# Nanobody design against 8-oxo-dGTP diphosphatase

The target is an 8-oxo-dGTP diphosphatase, or one domain of it, from the Terrabacteria group of bacteria.

Target sequence: MITVVVALIEKDNKYLIARRSTGSQDVLGKWEFPGGKVENDETEEHAIEREIKEEFEIDIKAIRFLTNNVCEYPSKTIDLRLYECKYLSGEFHLHDHSEYLFVDKNEFINYDLCPTDIPLAEFVKEKRK

Starting nanobody (VHH): DVQLQESGGGSVQAGGSLTLSCTASGLVSRLRFIGWYRQAPGKERELIATIFSGDLKSYKDSVQGRFIITRDNTGDNTKSTVTLQMNRLKPEDTAVYYCNTRLIGRPESTWGQGTRVTVSS

Folding the sequences together gives this model.
Amino acid sequence: MITVVVALIEKDNKYLIARRSTGSQDVLGKWEFPGGKVENDETEEHAIEREIKEEFEIDIKAIRFLTNNVCEYPSKTIDLRLYECKYLSGEFHLHDHSEYLFVDKNEFINYDLCPTDIPLAEFVKEKRK
Amino acid sequence: DVQLQESGGGSVQAGGSLTLSCTASGLVSRLRFIGWYRQAPGKERELIATIFSGDLKSYKDSVQGRFIITRDNTGDNTKSTVTLQMNRLKPEDTAVYYCNTRLIGRPESTWGQGTRVTVSS
Repeated sequence: MITVVVALIEKDNKYLIARRSTGSQDVLGKWEFPGGKVENDETEEHAIEREIKEEFEIDIKAIRFLTNNVCEYPSKTIDLRLYECKYLSGEFHLHDHSEYLFVDKNEFINYDLCPTDIPLAEFVKEKRK
Repeated sequence: DVQLQESGGGSVQAGGSLTLSCTASGLVSRLRFIGWYRQAPGKERELIATIFSGDLKSYKDSVQGRFIITRDNTGDNTKSTVTLQMNRLKPEDTAVYYCNTRLIGRPESTWGQGTRVTVSS
């Protein structure tokens, strides 16, 4: 099982989604919560902060684990782990995405999300503070 | 443009198994996913299992390895049936189980009526 961490990045009560410009046909051009694989000897919090810096050149702070989604593909299983994150600073420079938006949590449903992000988006929509 | 019907709920002792079914009818070729939620007494409704196209499936930690979601791919193109095989049931699995879907291009979810599962110790 492969561990992948993804970021729920908040800025002004809105949340980052980004549109993929690379990947397989089933995800190309779809929106996602960005992230990546956890590397050896790395915490999940560091992995998220590192991945977001690599993909967008911004600084974020990982705040807490929210939920996970165990994704069973025909050939592999991915534990997709969602972290609450806060935008700190930086200007966006996109490397693996064609565009990004900060959207209200009730509006995720208006975007063509990658399939495995749909359960995460539903969790965020139903989440209470 | 799509309707969902759940069935298969009931009572079982801890350690037992149940199979739930969700039959979607109508515009089933336009479904983005079929998901199972559950709501235990006094708890929030939670998404526990989802099936997408291409045999991609996902599960909440609390049911992963015990629950198996499958879709009948041999069926009539006017109906789609998704089953949830629930194994090694625990009292904490007691809940009303709902299936849910969304059509491609539509913001609104469609919900079934719910089916009650009771697991006694």

The target's site combines a strand, T67 to Y73, with a helical patch of nonpolar residues (F108, I109, P115, I118, P119, A121) and charged ones (E122, K125, E126, K127). Numbering is sequential along each chain rather than by an antibody scheme. All structures and binding outcomes here are predicted by computer, not measured.

Each mutant is made from, and compared with, the working design: the best nanobody up to that point.

## 1. Positions 50 and 54

This mutant changes T to Y at position 50 and G to I at position 54, both in CDR2. T50 grazes the target's P119, and G54 its P74. Predicted affinity is far lower, and the model cannot place the binder reliably. Both swaps add bulk where there may be little room.

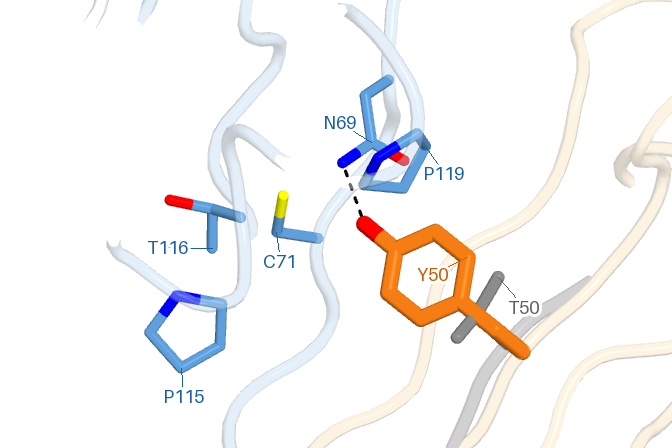
T to Y at position 50 near target C71, P115, T116 and P119, with the old side chain gray, the new one orange and target residues blue. Throughout, dashed lines are the polar contacts of just the one model drawn; the description keeps to bonds found in a majority of the models.

## 2. Positions 50 and 57

The swaps are T to M at position 50, beside the target's P119, and K to L at position 57, whose backbone hydrogen-bonds to that of the target's E72. They are predicted to diminish binding sharply, leaving no dependable complex. Leucine could keep a backbone bond, so crowding at position 50 is again plausible, though unproven.

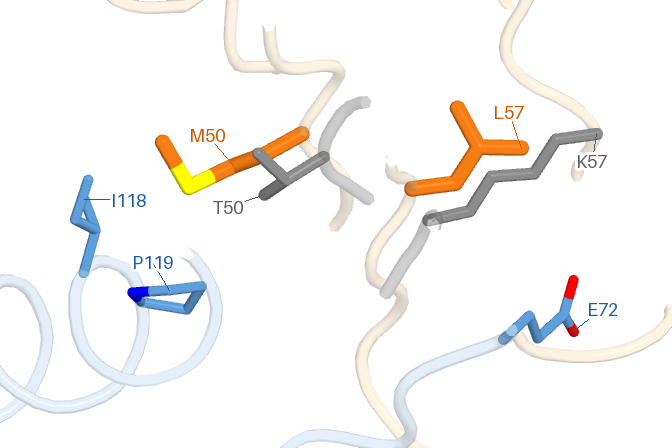
T to M at position 50 and K to L at position 57, with target E72, I118 and P119.

## 3. Positions 58 and 107

S to G at position 58 comes with P to R at position 107. In CDR2, S58 hydrogen-bonds to the target's N69 and rests against C71; in CDR3, P107 only brushes I109 and N110. The mutant ranks far worse, its placement uncertain. Glycine has no hydroxyl and may loosen the segment lying along the target's strand.

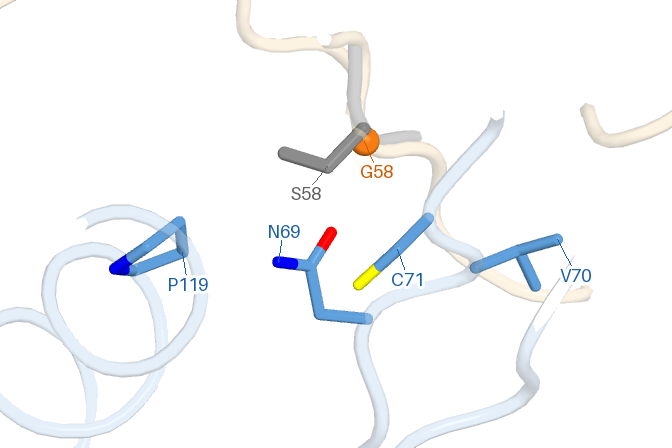
S to G at position 58, with target N69, V70, C71 and P119.

## 4. Positions 52 and 59

Here CDR2 takes F to N at position 52 and Y to P at position 59. F52 covers the target's P115, I118 and P119, while Y59 pairs its backbone with V70 and leans on E72. The predicted loss is large, and no convincing complex forms. Asparagine is a polar match for a nonpolar patch, and proline lacks the backbone NH used in strand pairing; either could be responsible.

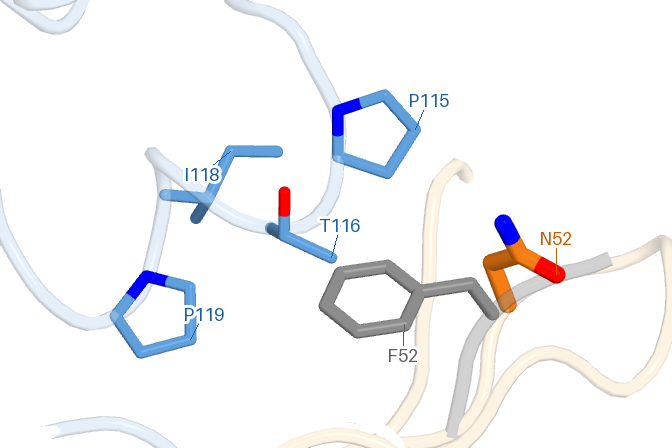
F to N at position 52, overlaid on the earlier pose, with target P115, T116, I118 and P119.

## 5. Positions 30 and 52

This mutant has R to N at position 30, a CDR1 residue without lasting target contact, and F to V at position 52, on the target's nonpolar patch. Predicted affinity is about the same, and the working design stays. N30 is also unengaged, and V52 keeps the target's I118 and P119 but loses P115. Neighbors seem to compensate: the binder's L56 reaches P115, R32 meets I118 and T50 settles on P119.

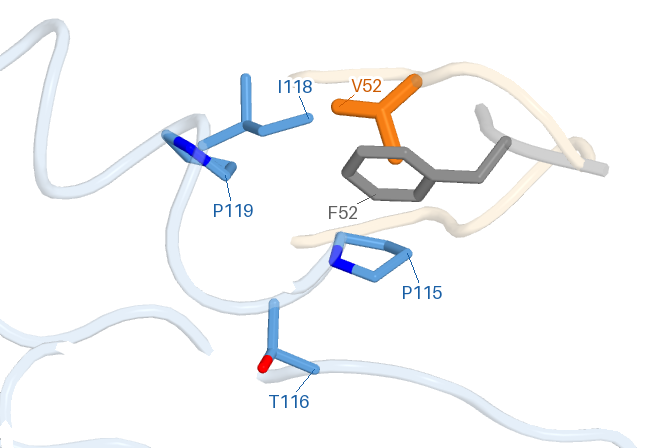
F to V at position 52, with target P115, T116, I118 and P119.

## 6. Positions 30 and 102

R to S at position 30, away from the target, joins R to D at position 102 in CDR3. R102 touches the target's I109 and forms a salt bridge with E122, but lies near the likewise positive K125. The pair is predicted to boost binding, and both swaps enter the working design.

Neither new residue holds a consistent contact. The binder's I104 gains the target's E122, while the R32 salt bridge to target D112 and the Y37 hydrogen bond to target E122 disappear. Relieved repulsion near K125, or more room for CDR3, may outweigh those losses, though neither swap is tested alone.

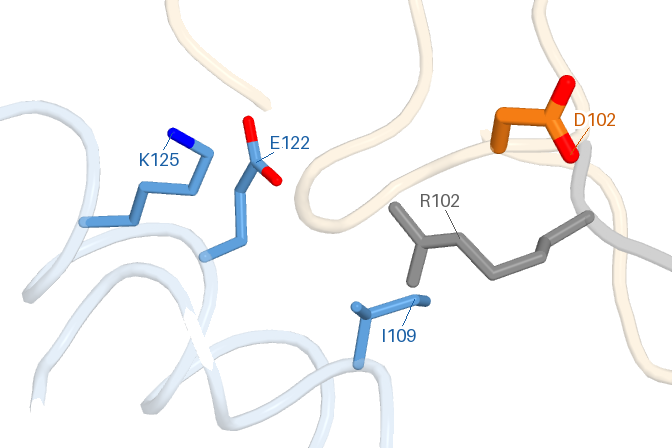
R to D at position 102, with target I109, E122 and K125.

## 7. Positions 58 and 105

The swaps are S to G at position 58, against the target's N69 and C71, and G to P at position 105, where CDR3 skims its K125. They are predicted to destabilize the complex severely, with no trustworthy arrangement left. The missing serine hydroxyl may matter again, and proline could also restrict the bend of CDR3.

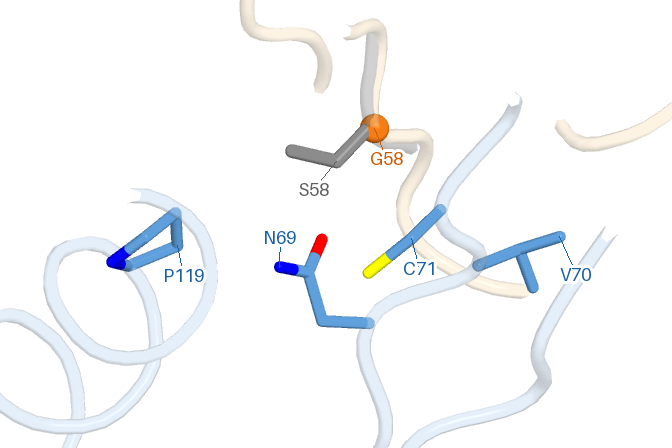
S to G at position 58, overlaid on the earlier pose, with target N69, V70, C71 and P119.

## 8. Positions 32 and 58

R to H at position 32 accompanies S to G at position 58. R32, in CDR1, now lightly touches the target's I109 and I118, and S58 still bonds to N69. Predicted affinity is much lower, and the binder finds no clear seat. G58 has now fared badly with three different partners, suggesting that the serine matters.

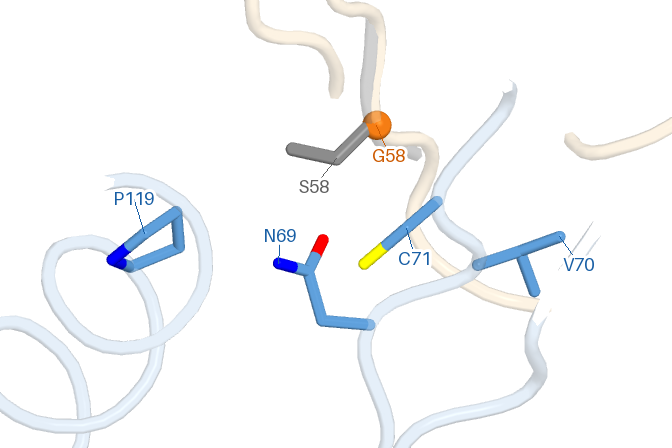
S to G at position 58, overlaid on the earlier pose beside target N69, V70, C71 and P119.

## 9. Positions 52 and 104

This mutant combines F to V at position 52 with I to V at position 104. F52 lies on the target's P115 and P119. I104, in CDR3, nestles among its F108, I109, I118, A121 and E122, with a backbone hydrogen bond to E122.

The result is a large predicted loss. The binder shifts: V104 disengages, V52 only grazes the target's P115 and I118, and framework L47 leaves P119. Since V52 was tolerated in the starting design, the shorter side chain at 104 is the likelier cause, although the two reductions may compound.

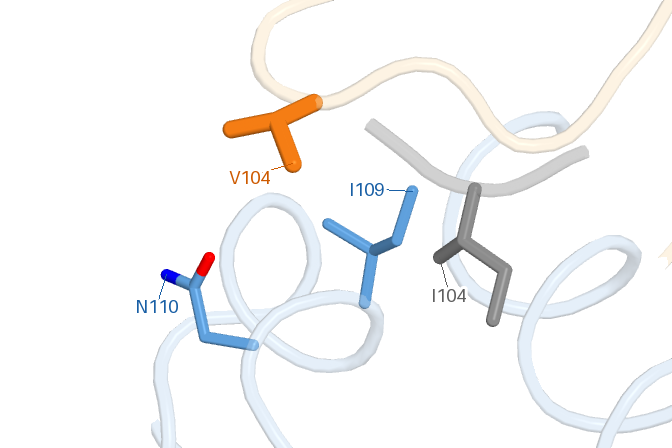
I to V at position 104, with the old binder laid onto the new pose near target I109 and N110.

## 10. Positions 32 and 34

CDR1 takes R to Y at position 32, at the edge of the target's I109 and I118, and I to V at position 34, which has no regular target contact. The mutant ranks much worse and cannot be placed with confidence. Such sparse contacts do not explain the result.

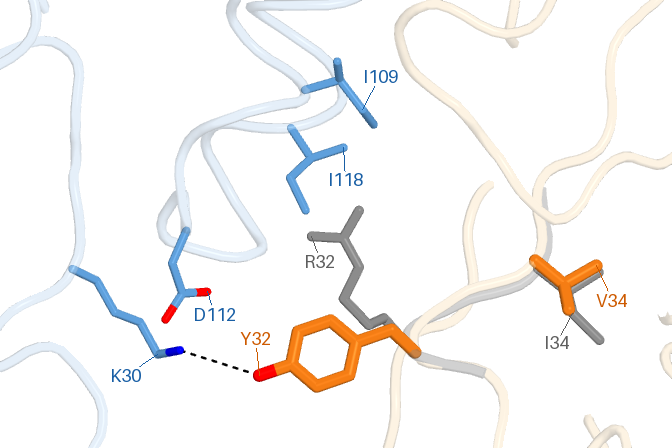
R to Y at position 32 and I to V at position 34, with target K30, I109, D112 and I118.

## 11. Positions 59 and 104

Y to N at position 59, beside the target's V70 and E72, is paired with I to F at position 104, in its helical patch. Binding is predicted to diminish greatly. N59 keeps the backbone bond to the target's V70, and both N59 and framework Q64 hydrogen-bond to its E72. However, F104 comes off the target, and framework K60 loses its bond to target T67. The ring may not fit where isoleucine did, and the new polar contacts apparently cannot compensate.

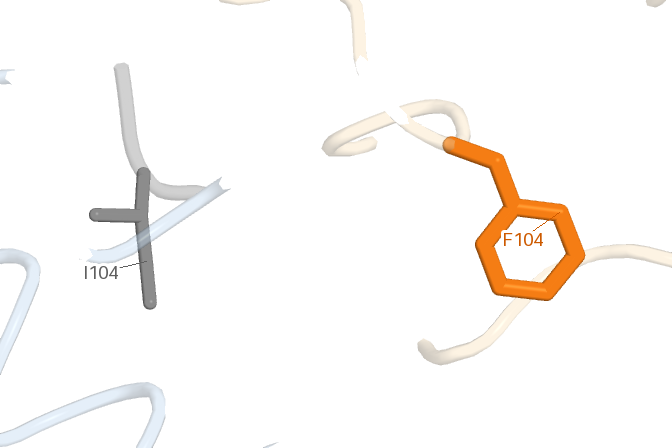
I to F at position 104, with the old binder laid onto the new pose and no target residue close enough to draw.

## 12. Positions 32 and 59

The swaps are R to I at position 32, near the target's I109 and I118, and Y to H at position 59, along its V70 and E72. Predicted affinity falls steeply, and the pose is undetermined. Histidine's smaller, more polar ring may cover E72 less well, but the swap at 32 could equally be the cause.

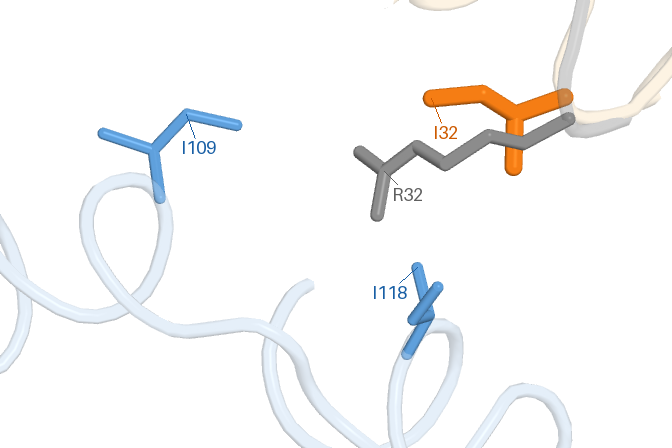
R to I at position 32, overlaid on the earlier pose, with target I109 and I118.

## 13. Positions 57 and 59

K to R at position 57 and Y to I at position 59 alter the residues whose backbones pair with the target's E72 and V70, respectively. The predicted loss is severe, with no credible complex. Arginine preserves the charge, so suspicion falls more on isoleucine, which lacks a flat ring to lay against E72.

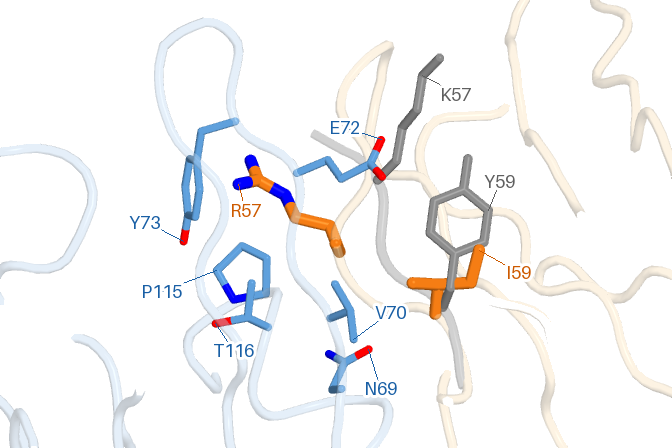
K to R at position 57 and Y to I at position 59, overlaid on the earlier pose, with target V70, E72 and Y73.

## 14. Positions 52 and 104

F to W at position 52 and I to F at position 104 enlarge two residues on the target's helical patch, one over P115 and P119, the other among F108, I109 and A121. The mutant ranks far worse, without a reliable placement. Both remain nonpolar, so size or shape is the probable difficulty.

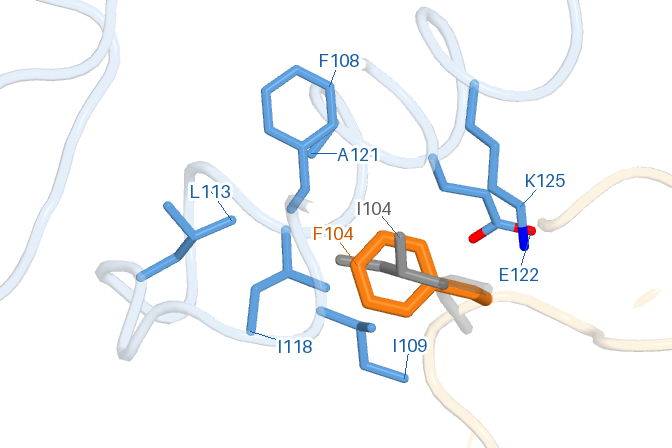
I to F at position 104, with target F108, I109, I118, A121 and E122.

## 15. Positions 57 and 59

This mutant makes K to A at position 57 and Y to I at position 59, the residues paired with the target's E72 and V70. It is predicted to destabilize the complex strongly, and the model settles on no pose. I59 fares badly whether position 57 is long and charged or small, again hinting that the ring matters.

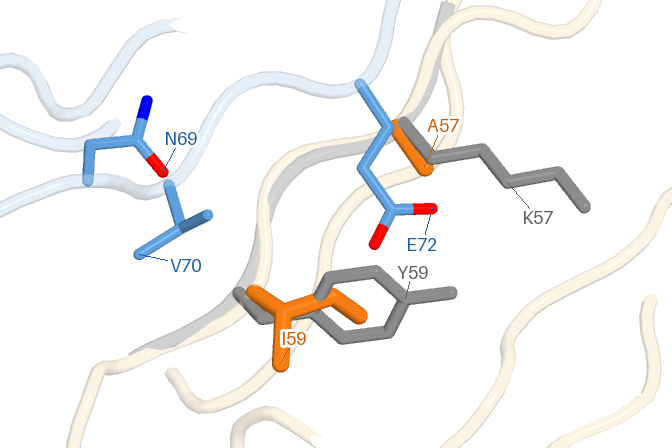
K to A at position 57 and Y to I at position 59, overlaid on the earlier pose, with target N69, V70 and E72.

## 16. Positions 59 and 107

Y to F at position 59 removes the hydroxyl from the ring on the target's E72. P to R at position 107 changes a CDR3 residue that now stands clear of the target. The predicted gain is large, and the working design takes both swaps.

F59 keeps the contacts with the target's V70 and E72, and R107 remains unengaged. The framework gains hydrogen bonds: Y37 to the target's E122, Q64 to E72, and a backbone bond from R45 to K127. Losing the hydroxyl may admit Q64, or losing proline may relax CDR3; the credit cannot be divided.

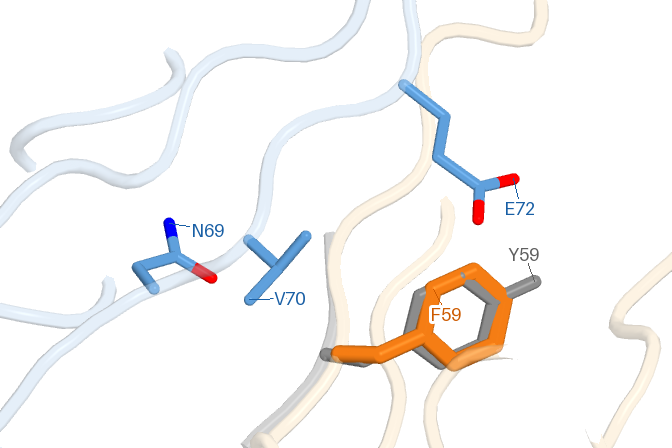
Y to F at position 59, with target N69, V70 and E72.

## 17. Positions 52 and 59

The swaps are F to S at position 52, over the target's P115 and P119, and F to K at position 59, against its V70 and E72. Predicted affinity is far lower, and no well-defined complex remains. Lysine could in principle pair with E72, but losing both nonpolar rings probably costs more.

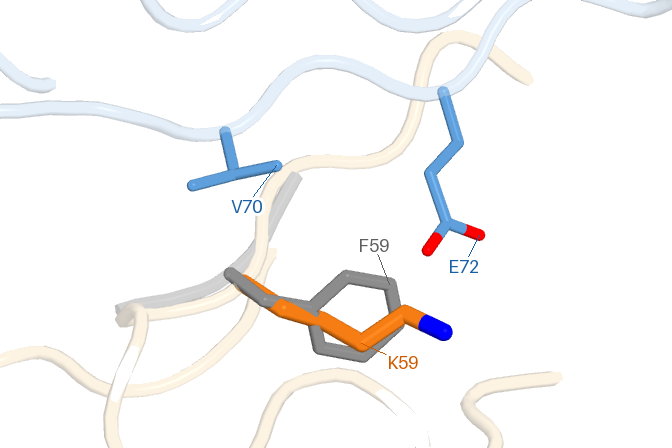
F to K at position 59, overlaid on the earlier pose, with target V70 and E72.

## 18. Positions 56 and 106

L to M at position 56 comes with R to Y at position 106. In CDR2, L56 sits against the target's Y73 and T116; in CDR3, R106 makes a backbone hydrogen bond to K125. The pair is predicted to diminish binding substantially.

M56 keeps those contacts and adds the target's P115, but Y106 only brushes K125. The binder's L103 and R45 also lose their backbone bonds to target K125 and K127. This suggests a disturbance around CDR3, although neither swap is isolated.

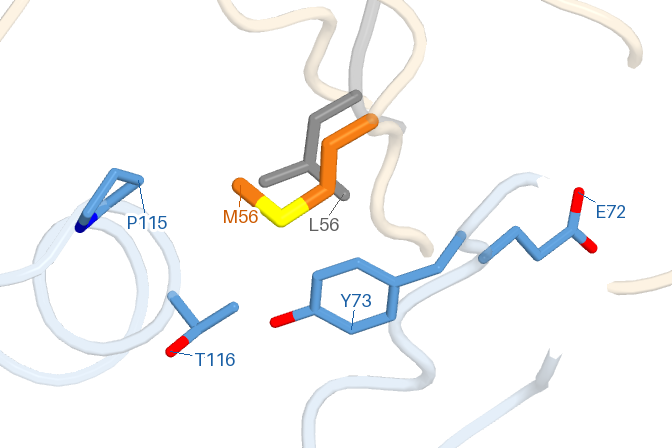
L to M at position 56, with target E72, Y73, P115 and T116.

## The final design

The best design is mutant 16, carrying S30, F59, D102 and R107. It ranks far better than the start, and its interface is confidently predicted.

Final sequence: DVQLQESGGGSVQAGGSLTLSCTASGLVSSLRFIGWYRQAPGKERELIATIFSGDLKSFKDSVQGRFIITRDNTGDNTKSTVTLQMNRLKPEDTAVYYCNTDLIGRRESTWGQGTRVTVSS

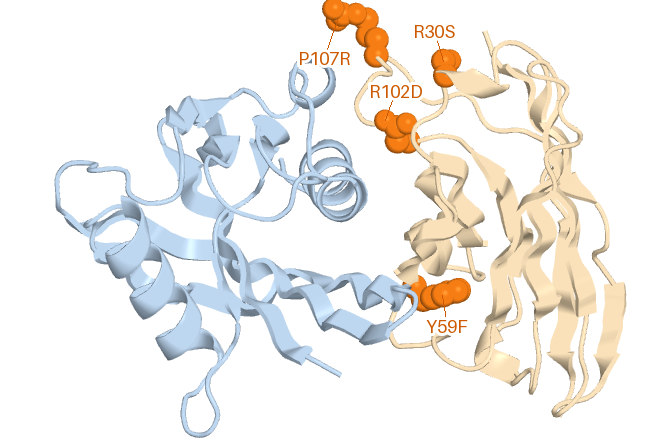
The final complex, with the target pale blue, the binder pale orange and side chains that differ from the start as orange spheres.

## What this target wants

Along the target's strand, the predictions favor CDR2 backbone pairing, K57 with target E72 and F59 with target V70. Between them, position 58 appears to need serine's hydroxyl for the target's N69. Position 59 does best with a six-membered aromatic ring, and framework K60, D61 and Q64 extend the contact.

On the helical patch, they favor well-fitted nonpolar side chains: isoleucine at 104 and phenylalanine at 52, where valine is tolerated in one setting. The binder's F33, L47 and L56 add further cover. At the charged end, they favor hydrogen bonds from the binder's Y37, R45, L103 and R106, and a salt bridge from its E44 to the target's K127. Aspartate at 102, which ends up against the target's I118, appears preferable to arginine.

The predictions argue against glycine at 58, added bulk at 50, polar or oversized residues at 52, resizing 104 and replacing R32. Every swap was tested in a pair, so these preferences remain inferences.